Editing a minibinder against ribosome-binding factor A

The target is ribosome-binding factor A from Enterobacterales.

Target sequence: MVDYLYRQLKIANELKRQISNILQQNISDPRINKFITVTDLLILKDLSFAKIFIMLPYKEEISNNLKETIHYLNNTTGYIRYILKKRILLHNIPKLIFYPDFSLERGRYISNIIKNILKKNM

Starting binder sequence: SKMLPVVTSMFLKFLKYGNKDIVLESLKAAKLPSKELKKFLKAFEKLFKQVIKQLPEEERKKLEKIFKEFKKEVEEKIKKVEKEEKERN

Modelled complex:
């Protein structure tokens, strides 16, 4: 039973790696910043949906560019899923929904605290 | 043990998003036995108590409230699963 949750974690990590690569290497729209960062990926409803959180370099977050990037990515999910089908051995690739991540600095702070606790508990 | 990576990942999401619903949904989908739910909650709470001391007081108050609600819901789920396990046996 915990194996289910562990498998979901491993799949989420692999999807995050592959989507990060696709956004950097396979998206060529001139309106889209090459330096899109995938900060997190959440699998929901037994692989039916994946929420993908992204951010842009600091300058781009101040402008409308982040909203436009999110809109573009959410209209490009079919292409991204097509590429994922070739790279990942899953029968059904989850539906993809992109969201802005406004919490990266907080997430880094918390992750460092957790890392230190886990090292001491080892 | 697969429990620690799972708990750590879900705990990070709980803290980053200040949101119990993602973790609760995952636990419902996993259909864990009551023993595993208890192990999950114990490990999750241990991490929470260690991390909460390192957070600013205002964040501590907000997260303690959310954690209290989360713990109550998981404990309710454990009782429900225990009842189902006894009825099956």
């Amino acid at each position: 039973m915990v194996d289910y949750l562990y498998r979901q974690l491993k799949i989420a990590n692999e999807l995050k790696r592959q989507i990060s690569n696709i956004l950097q290497q396979n998206i060529s729209d001139p309106r889209i910043n090459k330096f899109i960062t995938v900060t997190d990926l959440l699998i929901l409803k037994d692989l039916s949906f994946a929420k993908i959180f992204i951010m842009l370099p600091y300058k781009e977050e101040i402008s409308n560019n982040l909203k436009e990037t999110i809109h573009y990515l959410n209209n490009t999910t079919g292409y991204i899923r097509y590429i994922l089908k070739k790279r990942i051995l899953l029968h059904n690739i989850p539906k993809l929904i992109f969201y802005p991540d406004f919490s990266l600095e907080r997430g880094r702070y918390i992750s460092n605290i957790i890392k230190n606790i886990l090292k001491k508990n080892m | 043990s697969k429990m620690l990576p799972v708990v750590t990942s879900m705990f990070l999401k709980f803290l980053k998003y200040g949101n119990k619903d993602i973790v609760l949904e995952s636990l419902k989908a996993a259909k864990l036995p009551s023993k595993e739910l208890k192990k999950f909650l114990k490990a999750f709470e241990k991490l929470f108590k260690q991390v909460i001391k390192q957070l600013p007081e205002e964040e501590r108050k907000k997260l303690e409230k959310i954690f209290k609600e989360f713990k109550k819901e998981v404990e309710e789920k454990i009782k429900k699963v225990e009842k189902e396990e006894k009825e099956r046996n």

All structures and outcomes here come from computational predictions of the complex, and none has been measured.

The first variant carries L4M and L15H in helix 1 and is a poorer predicted binder than the starting design, which remains the parent. Binder Leu4 has no steady partner, while Leu15 rests on target Ile110 and makes a backbone hydrogen bond to target Arg106. The variant cannot be placed reliably on the target, so its contacts are unknown. Polar histidine may suit Ile110 less well than leucine does, but the two edits cannot be separated.

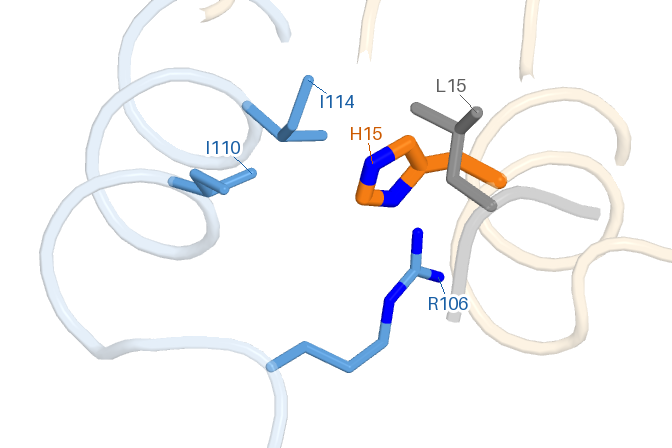
L15H beside target Arg106, Ile110 and Ile114, with the old side chain in gray, the new one in orange and target residues in blue. Dashes in these pictures mark polar contacts in a single prediction; the text follows the consensus of the predictions, so the two can differ.

K13H in helix 1, with L32F in a loop, leaves predicted binding about the same, so neither is kept. Binder Lys13 forms a salt bridge with target Asp40 and lies against target Leu42. Histidine keeps the Leu42 contact but offers Asp40 a hydrogen bond instead. At binder position 32, leucine touches only target Met1, whereas phenylalanine also reaches Val2 and Leu5. Extra packing might offset the lost charge pair, or both edits might matter little.

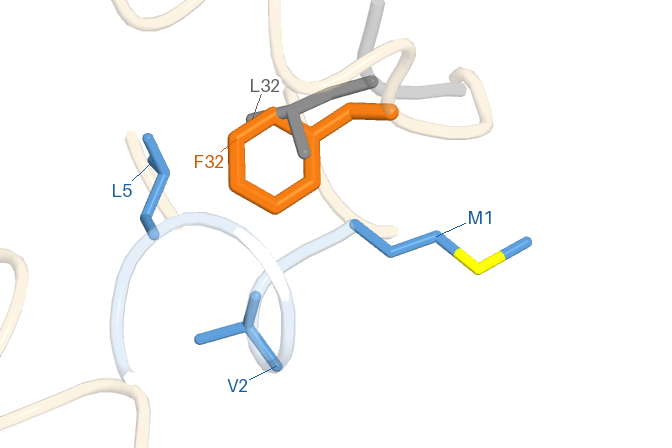
L32F with target Met1, Val2 and Leu5.

The pair G18R and Q54H is favored by the calculation and becomes the parent. In helix 3, binder His54 does what glutamine did, contacting target Ile113 and making a backbone hydrogen bond to target Tyr109. Binder Gly18, in a loop, has no regular partner, but arginine there lies along target Arg106, and binder Lys16 gains a backbone hydrogen bond to that same residue. These additions may outweigh the repulsion between two nearby positive charges, although neither edit is tested alone.

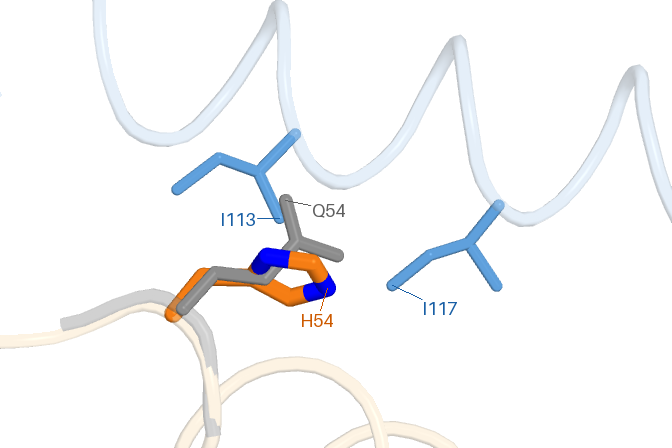
Q54H with target Ile113 and Ile117.

With A30W and L32V, the design is a much poorer predicted binder, and both edits are dropped. In the parent, Ala30 of helix 2 sits against target Tyr4 and Leu5, and binder Leu32 meets target Met1. No dependable complex emerges for the variant. Tryptophan may be too large for a space that fits a methyl group, and the shorter valine could also lose packing.

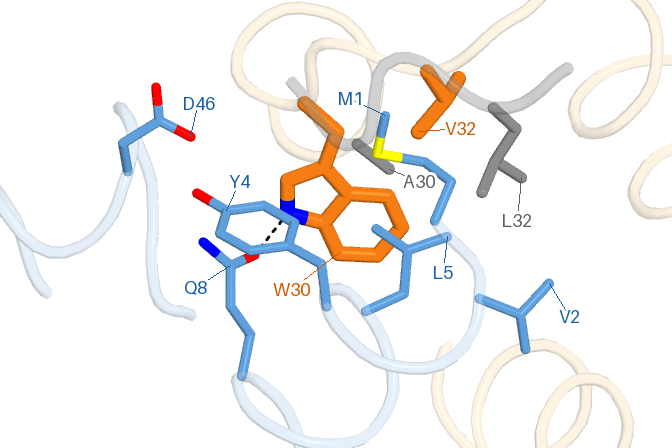
A30W and L32V among target Met1, Val2, Tyr4 and Leu5.

Combining K16R with A30L is strongly disfavored, so the parent stands. Binder Lys16, in helix 1, forms salt bridges with target Asp40 and Asp101 and lies against Ser103 and Gly107. The variant's position on the target is uncertain. Since arginine keeps the positive charge, crowding by leucine at binder position 30 is the more tempting explanation, though only an inference.

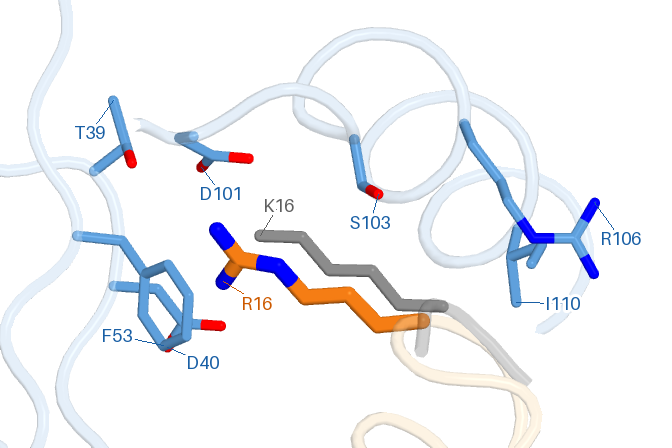
K16R, with the variant laid onto the earlier design's pose, near target Asp40, Asp101 and Ser103.

The variant with K16Y, A30L and E59M is also a far poorer predicted binder and is discarded. Tyrosine removes the charge facing the two target aspartates, and methionine removes the salt bridge from binder Glu59, in helix 4, to target Arg106. With binder position 30 enlarged as well and no trustworthy complex to inspect, any of the three could be responsible.

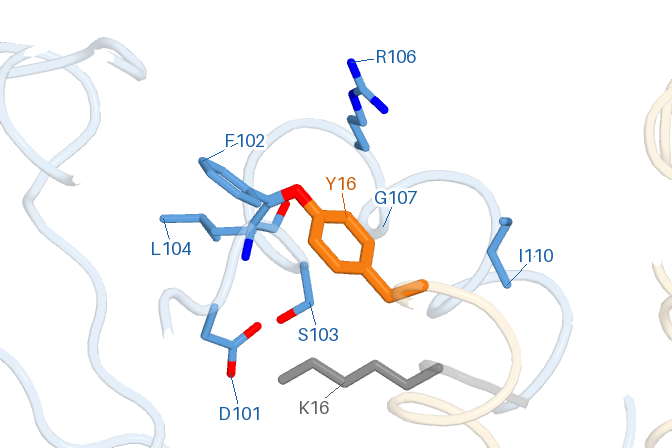
K16Y with target Asp101, Ser103, Arg106 and Gly107.

Next come A30F and Q50L, which the calculation heavily disfavors, leaving the parent unchanged. Binder Gln50, in helix 3, rests on target Ile117, a neighbor that should be chemically acceptable to leucine. The variant has no reliable placement, but suspicion again falls on a large side chain replacing the alanine beside target Tyr4 and Leu5.

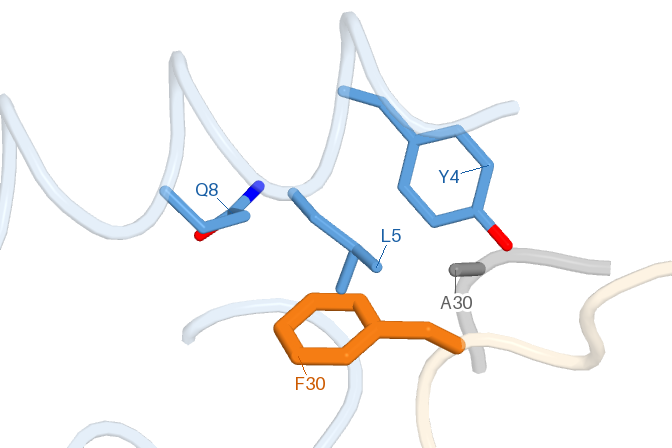
A30F with target Tyr4, Leu5 and Gln8.

V6K together with Y17V gives a much poorer predicted binder and is not carried forward. Both sit in helix 1, where binder Val6 nestles among target Val2, Leu5 and Tyr6, and binder Tyr17 covers target Leu42 and Phe53 while hydrogen bonding to Asp40. The new contacts cannot be read with confidence. Plausibly, lysine puts a charge into a greasy patch, while valine lacks both the reach and the hydroxyl of tyrosine.

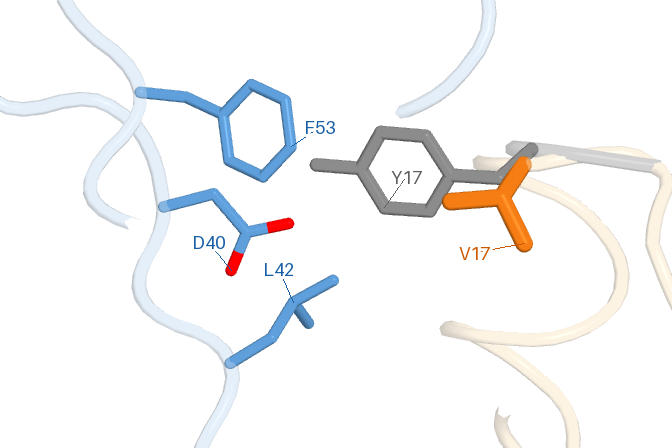
Y17V, with the variant laid onto the earlier design's pose, beside target Asp40, Leu42 and Phe53.

A variant bearing K2F, S26M and H54G is strongly disfavored and set aside. Binder Lys2, in helix 1, pairs with target Asp3 and touches Tyr6, while binder Ser26, in helix 2, only grazes target Tyr4 and Leu5. Phenylalanine cannot keep the salt bridge, and glycine at binder position 54 removes the side chain facing target Ile113 and may loosen helix 3. Without a credible complex, these remain possibilities.

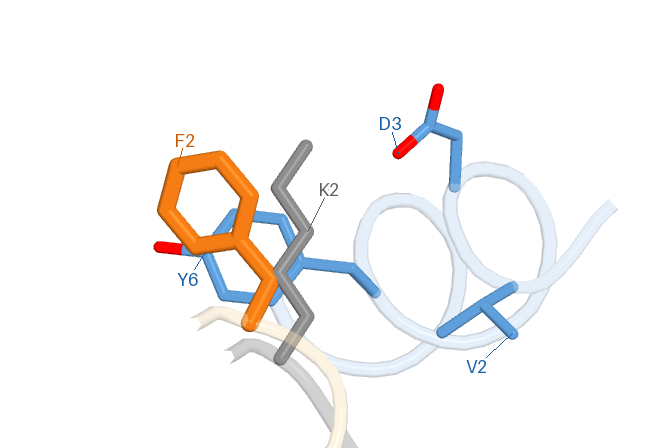
K2F with target Val2, Asp3 and Tyr6.

L12D plus A29F makes a poorer predicted binder, so the parent is retained. Binder Leu12, in helix 1, contacts target Ile110, Ser111 and Ile114, whereas aspartate hardly reaches the last two. In helix 2, binder Phe29 keeps alanine's contact with target Tyr4 and adds Lys45 and Asp46. Other contacts come and go, including the loss of binder Leu15's backbone hydrogen bond to target Arg106. A short, charged side chain beside two isoleucines seems the likelier liability.

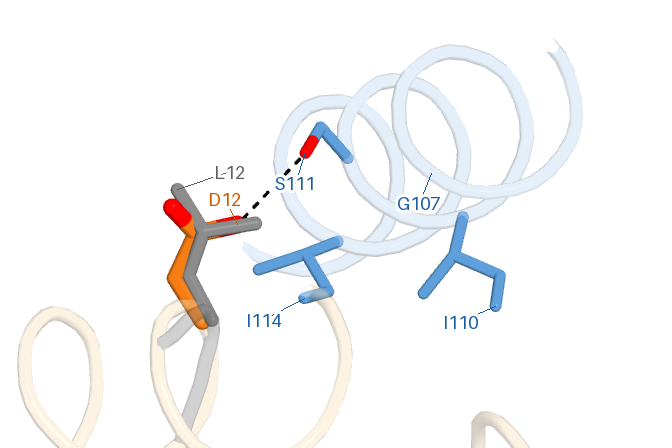
L12D with target Gly107, Ile110, Ser111 and Ile114.

When L15V accompanies A30L, the result is heavily disfavored, and neither edit survives. The prediction settles on no clear arrangement. Valine is shorter than leucine and less suited to a helix, so it could weaken the contact with target Ile110. Still, every variant so far that enlarges binder Ala30 has fared this way, whatever its other edits.

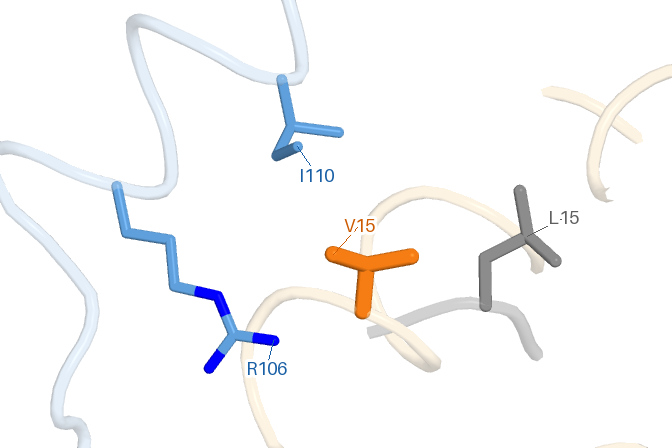
L15V with target Arg106 and Ile110.

The helix 1 edits S9T, K16S and Y17R yield a far poorer predicted binder and are dropped. In the parent, Ser9 touches target Leu9, while binder Lys16 and Tyr17 together engage target Asp40, Asp101, Leu42 and Phe53. The variant's binding geometry is unresolved. Serine cannot replace lysine's salt bridges, and arginine is probably a poor substitute for an aromatic ring on the nonpolar residues.

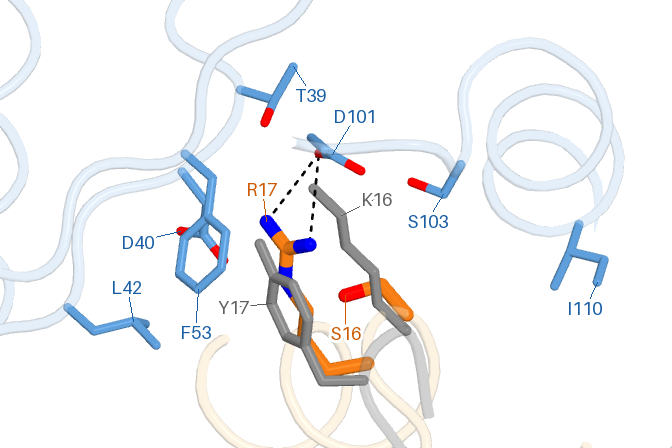
Y17R and K16S with target Asp40, Leu42, Phe53 and Asp101.

M3I and P5E, early in helix 1, are roughly neutral in the calculation, and the parent stays. Binder Ile3 touches target Val2 just as methionine does. Binder Glu5 keeps proline's contact with target Tyr6 and adds a hydrogen bond to it. The contacts do not explain why that extra bond brings no clear benefit.

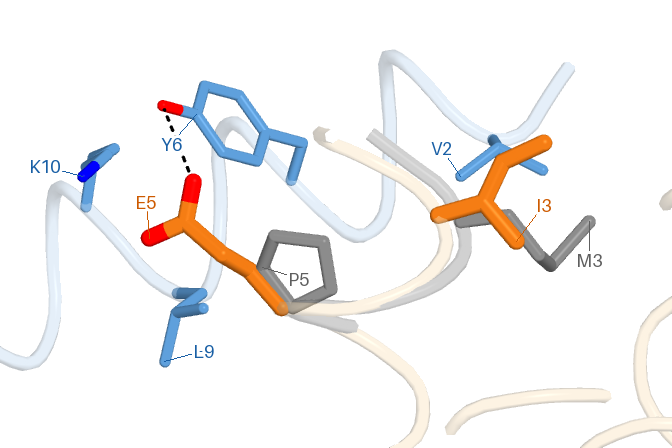
P5E and M3I with target Val2, Tyr6, Leu9 and Lys10.

The combination of K16R, R18G and P33N is disfavored and is not kept. Binder Arg16 holds both salt bridges, to target Asp40 and Asp101, and hydrogen bonds to Ser103. Glycine at binder position 18 gives up the packing on target Arg106, and binder Asn33, in a loop, loses proline's faint touch on target Met1. The result fits a useful role for Arg18 without proving it. Because Arg16 can be accommodated here, A30L also looks more responsible for the earlier K16R and A30L outcome.

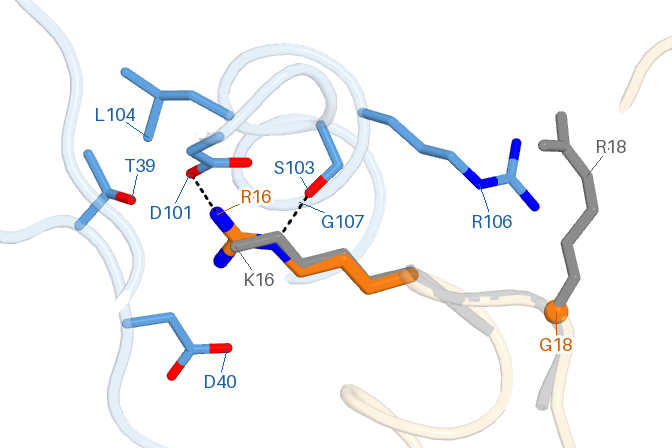
K16R and R18G with target Asp40, Asp101, Ser103 and Arg106.

With L4F, E25D and L63F, the variant is a much poorer predicted binder and is discarded. Binder Phe4 and Phe63, in helices 1 and 4, turn glancing contacts into real packing on target Leu118 and Arg106, respectively. Binder Asp25, in helix 2, loses glutamate's slight contact with target Leu44 and Lys45, and binder Lys16 loses its backbone hydrogen bond to target Arg106. These modest changes do not account for so large a drop.

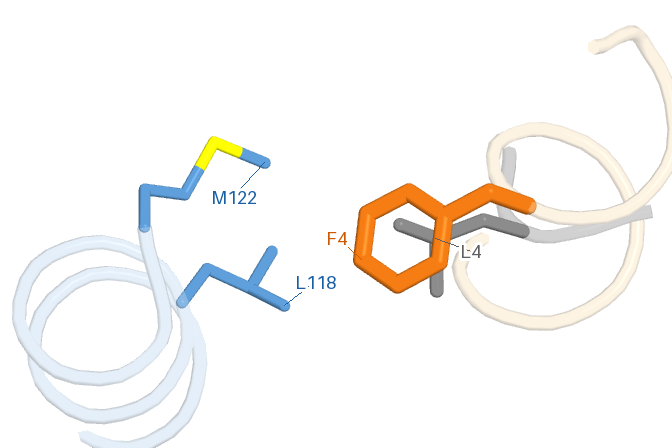
L4F with target Leu118 and Met122.

L12Y and S26K produce a better predicted binder, which becomes the parent. Binder Tyr12 keeps leucine's contacts with target Ile110, Ser111 and Ile114 and extends to Gly107. Where serine only brushed the target, binder Lys26 hydrogen bonds to target Gln8 and the backbone of Ile43. Binder Lys13 and Glu25 also gain hydrogen bonds to the backbone of target Leu41 and Lys45, respectively. Both the broader ring and the long hydrogen bond donor could contribute.

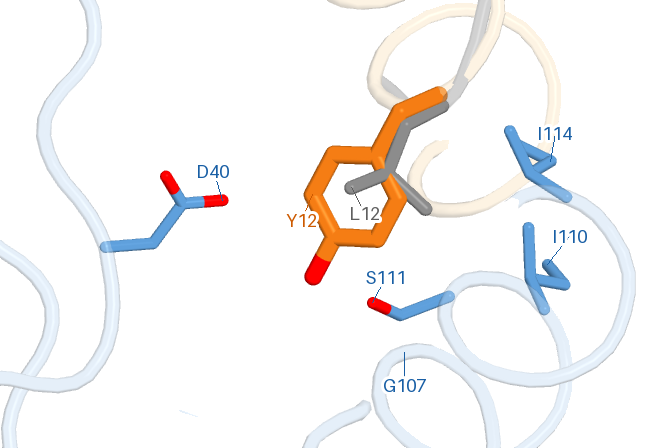
L12Y with target Gly107, Ile110, Ser111 and Ile114.

The set S9A, K13R and A29E is favored by the calculation and is carried forward as the parent. Binder Ala9 still touches target Leu9, and binder Arg13 keeps the salt bridge to target Asp40 and the packing on Leu42, though not the bond to Leu41. The largest change in contacts is at binder position 29. Alanine meets only target Tyr4, while glutamate hydrogen bonds to Tyr4 and to the backbone of Lys45 and Asp46, lying against all three. Binder Glu25 loses its own bond to Lys45. A carboxylate is a good acceptor for backbone amides, which may explain the gain, although the edit is not isolated.

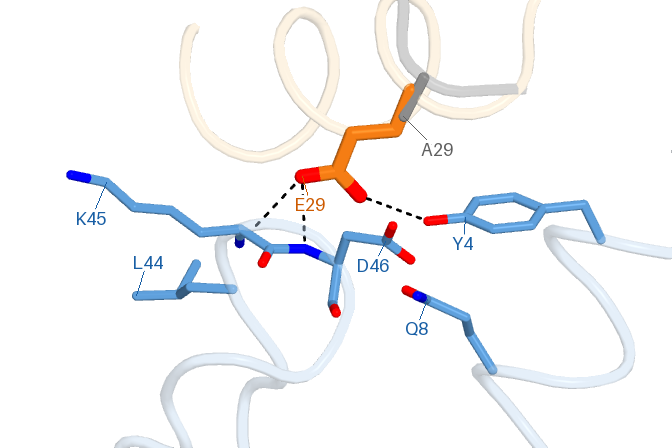
A29E with target Tyr4, Lys45 and Asp46.

R13K, K26N and E29A together give a poorer predicted binder, and the parent is unchanged. Binder Lys13 touches target Leu42 but here lacks the Asp40 salt bridge that lysine made earlier. Binder Asn26, apparently too short, loses the bonds to target Gln8 and Ile43, and binder Ala29 retains only the packing on target Tyr4. This suggests that these polar contacts matter as a group.

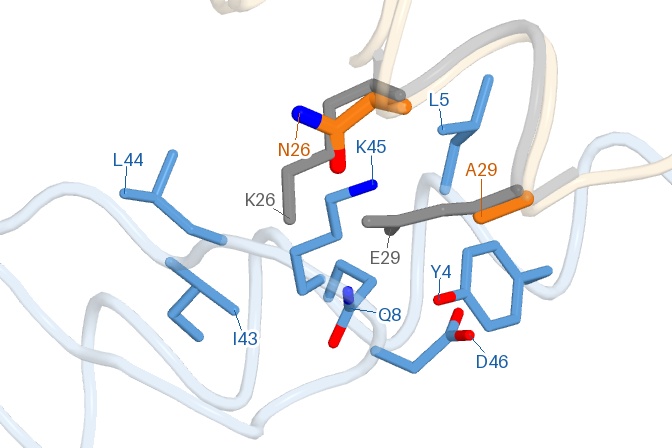
E29A and K26N with target Tyr4, Gln8, Ile43, Lys45 and Asp46.

The best design overall carries S9A, L12Y, K13R, G18R, S26K, A29E and Q54H. It is a far better predicted binder than the start, and its interface is modelled with confidence.

Final binder sequence: SKMLPVVTAMFYRFLKYRNKDIVLEKLKEAKLPSKELKKFLKAFEKLFKQVIKHLPEEERKKLEKIFKEFKKEVEEKIKKVEKEEKERN

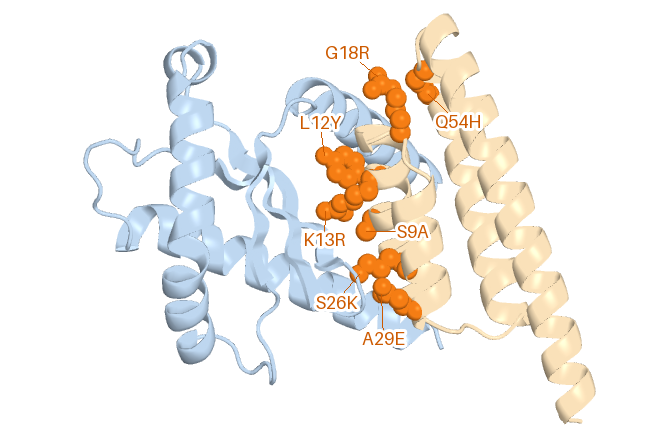
The whole final complex, with the target in pale blue, the binder in pale orange and side chains that differ from the start as orange spheres.

Against this target, the predictions favor a binder that covers the nonpolar patches, largely through helix 1. Binder Met3, Val6, Met10 and a small Ala30 fit the region around target Val2, Tyr4 and Leu5. Binder Phe11, Tyr12, Leu15 and Val51 supply aromatic or aliphatic surface for target Ile110, Ile113, Ile114 and Ile117, and binder Tyr17 covers target Leu42 and Phe53.

Around that packing, they favor long, positive side chains at binder positions 13 and 16 for the acidic patch of target Asp40 and Asp101. They also favor a long donor such as lysine at binder position 26 and an acceptor such as glutamate at 29, both reaching the target backbone between Ile43 and Asp46. The favored designs keep binder Lys2 paired with target Asp3, and binder Arg18 and Glu59 against target Arg106.

The most consistent thing to avoid is enlarging binder Ala30. Variants that put charge at binder positions 6 or 12, remove it from 16, or replace Leu15 or Tyr17 are also disfavored. Since every variant combines edits, these preferences for single positions remain inferences from the predictions.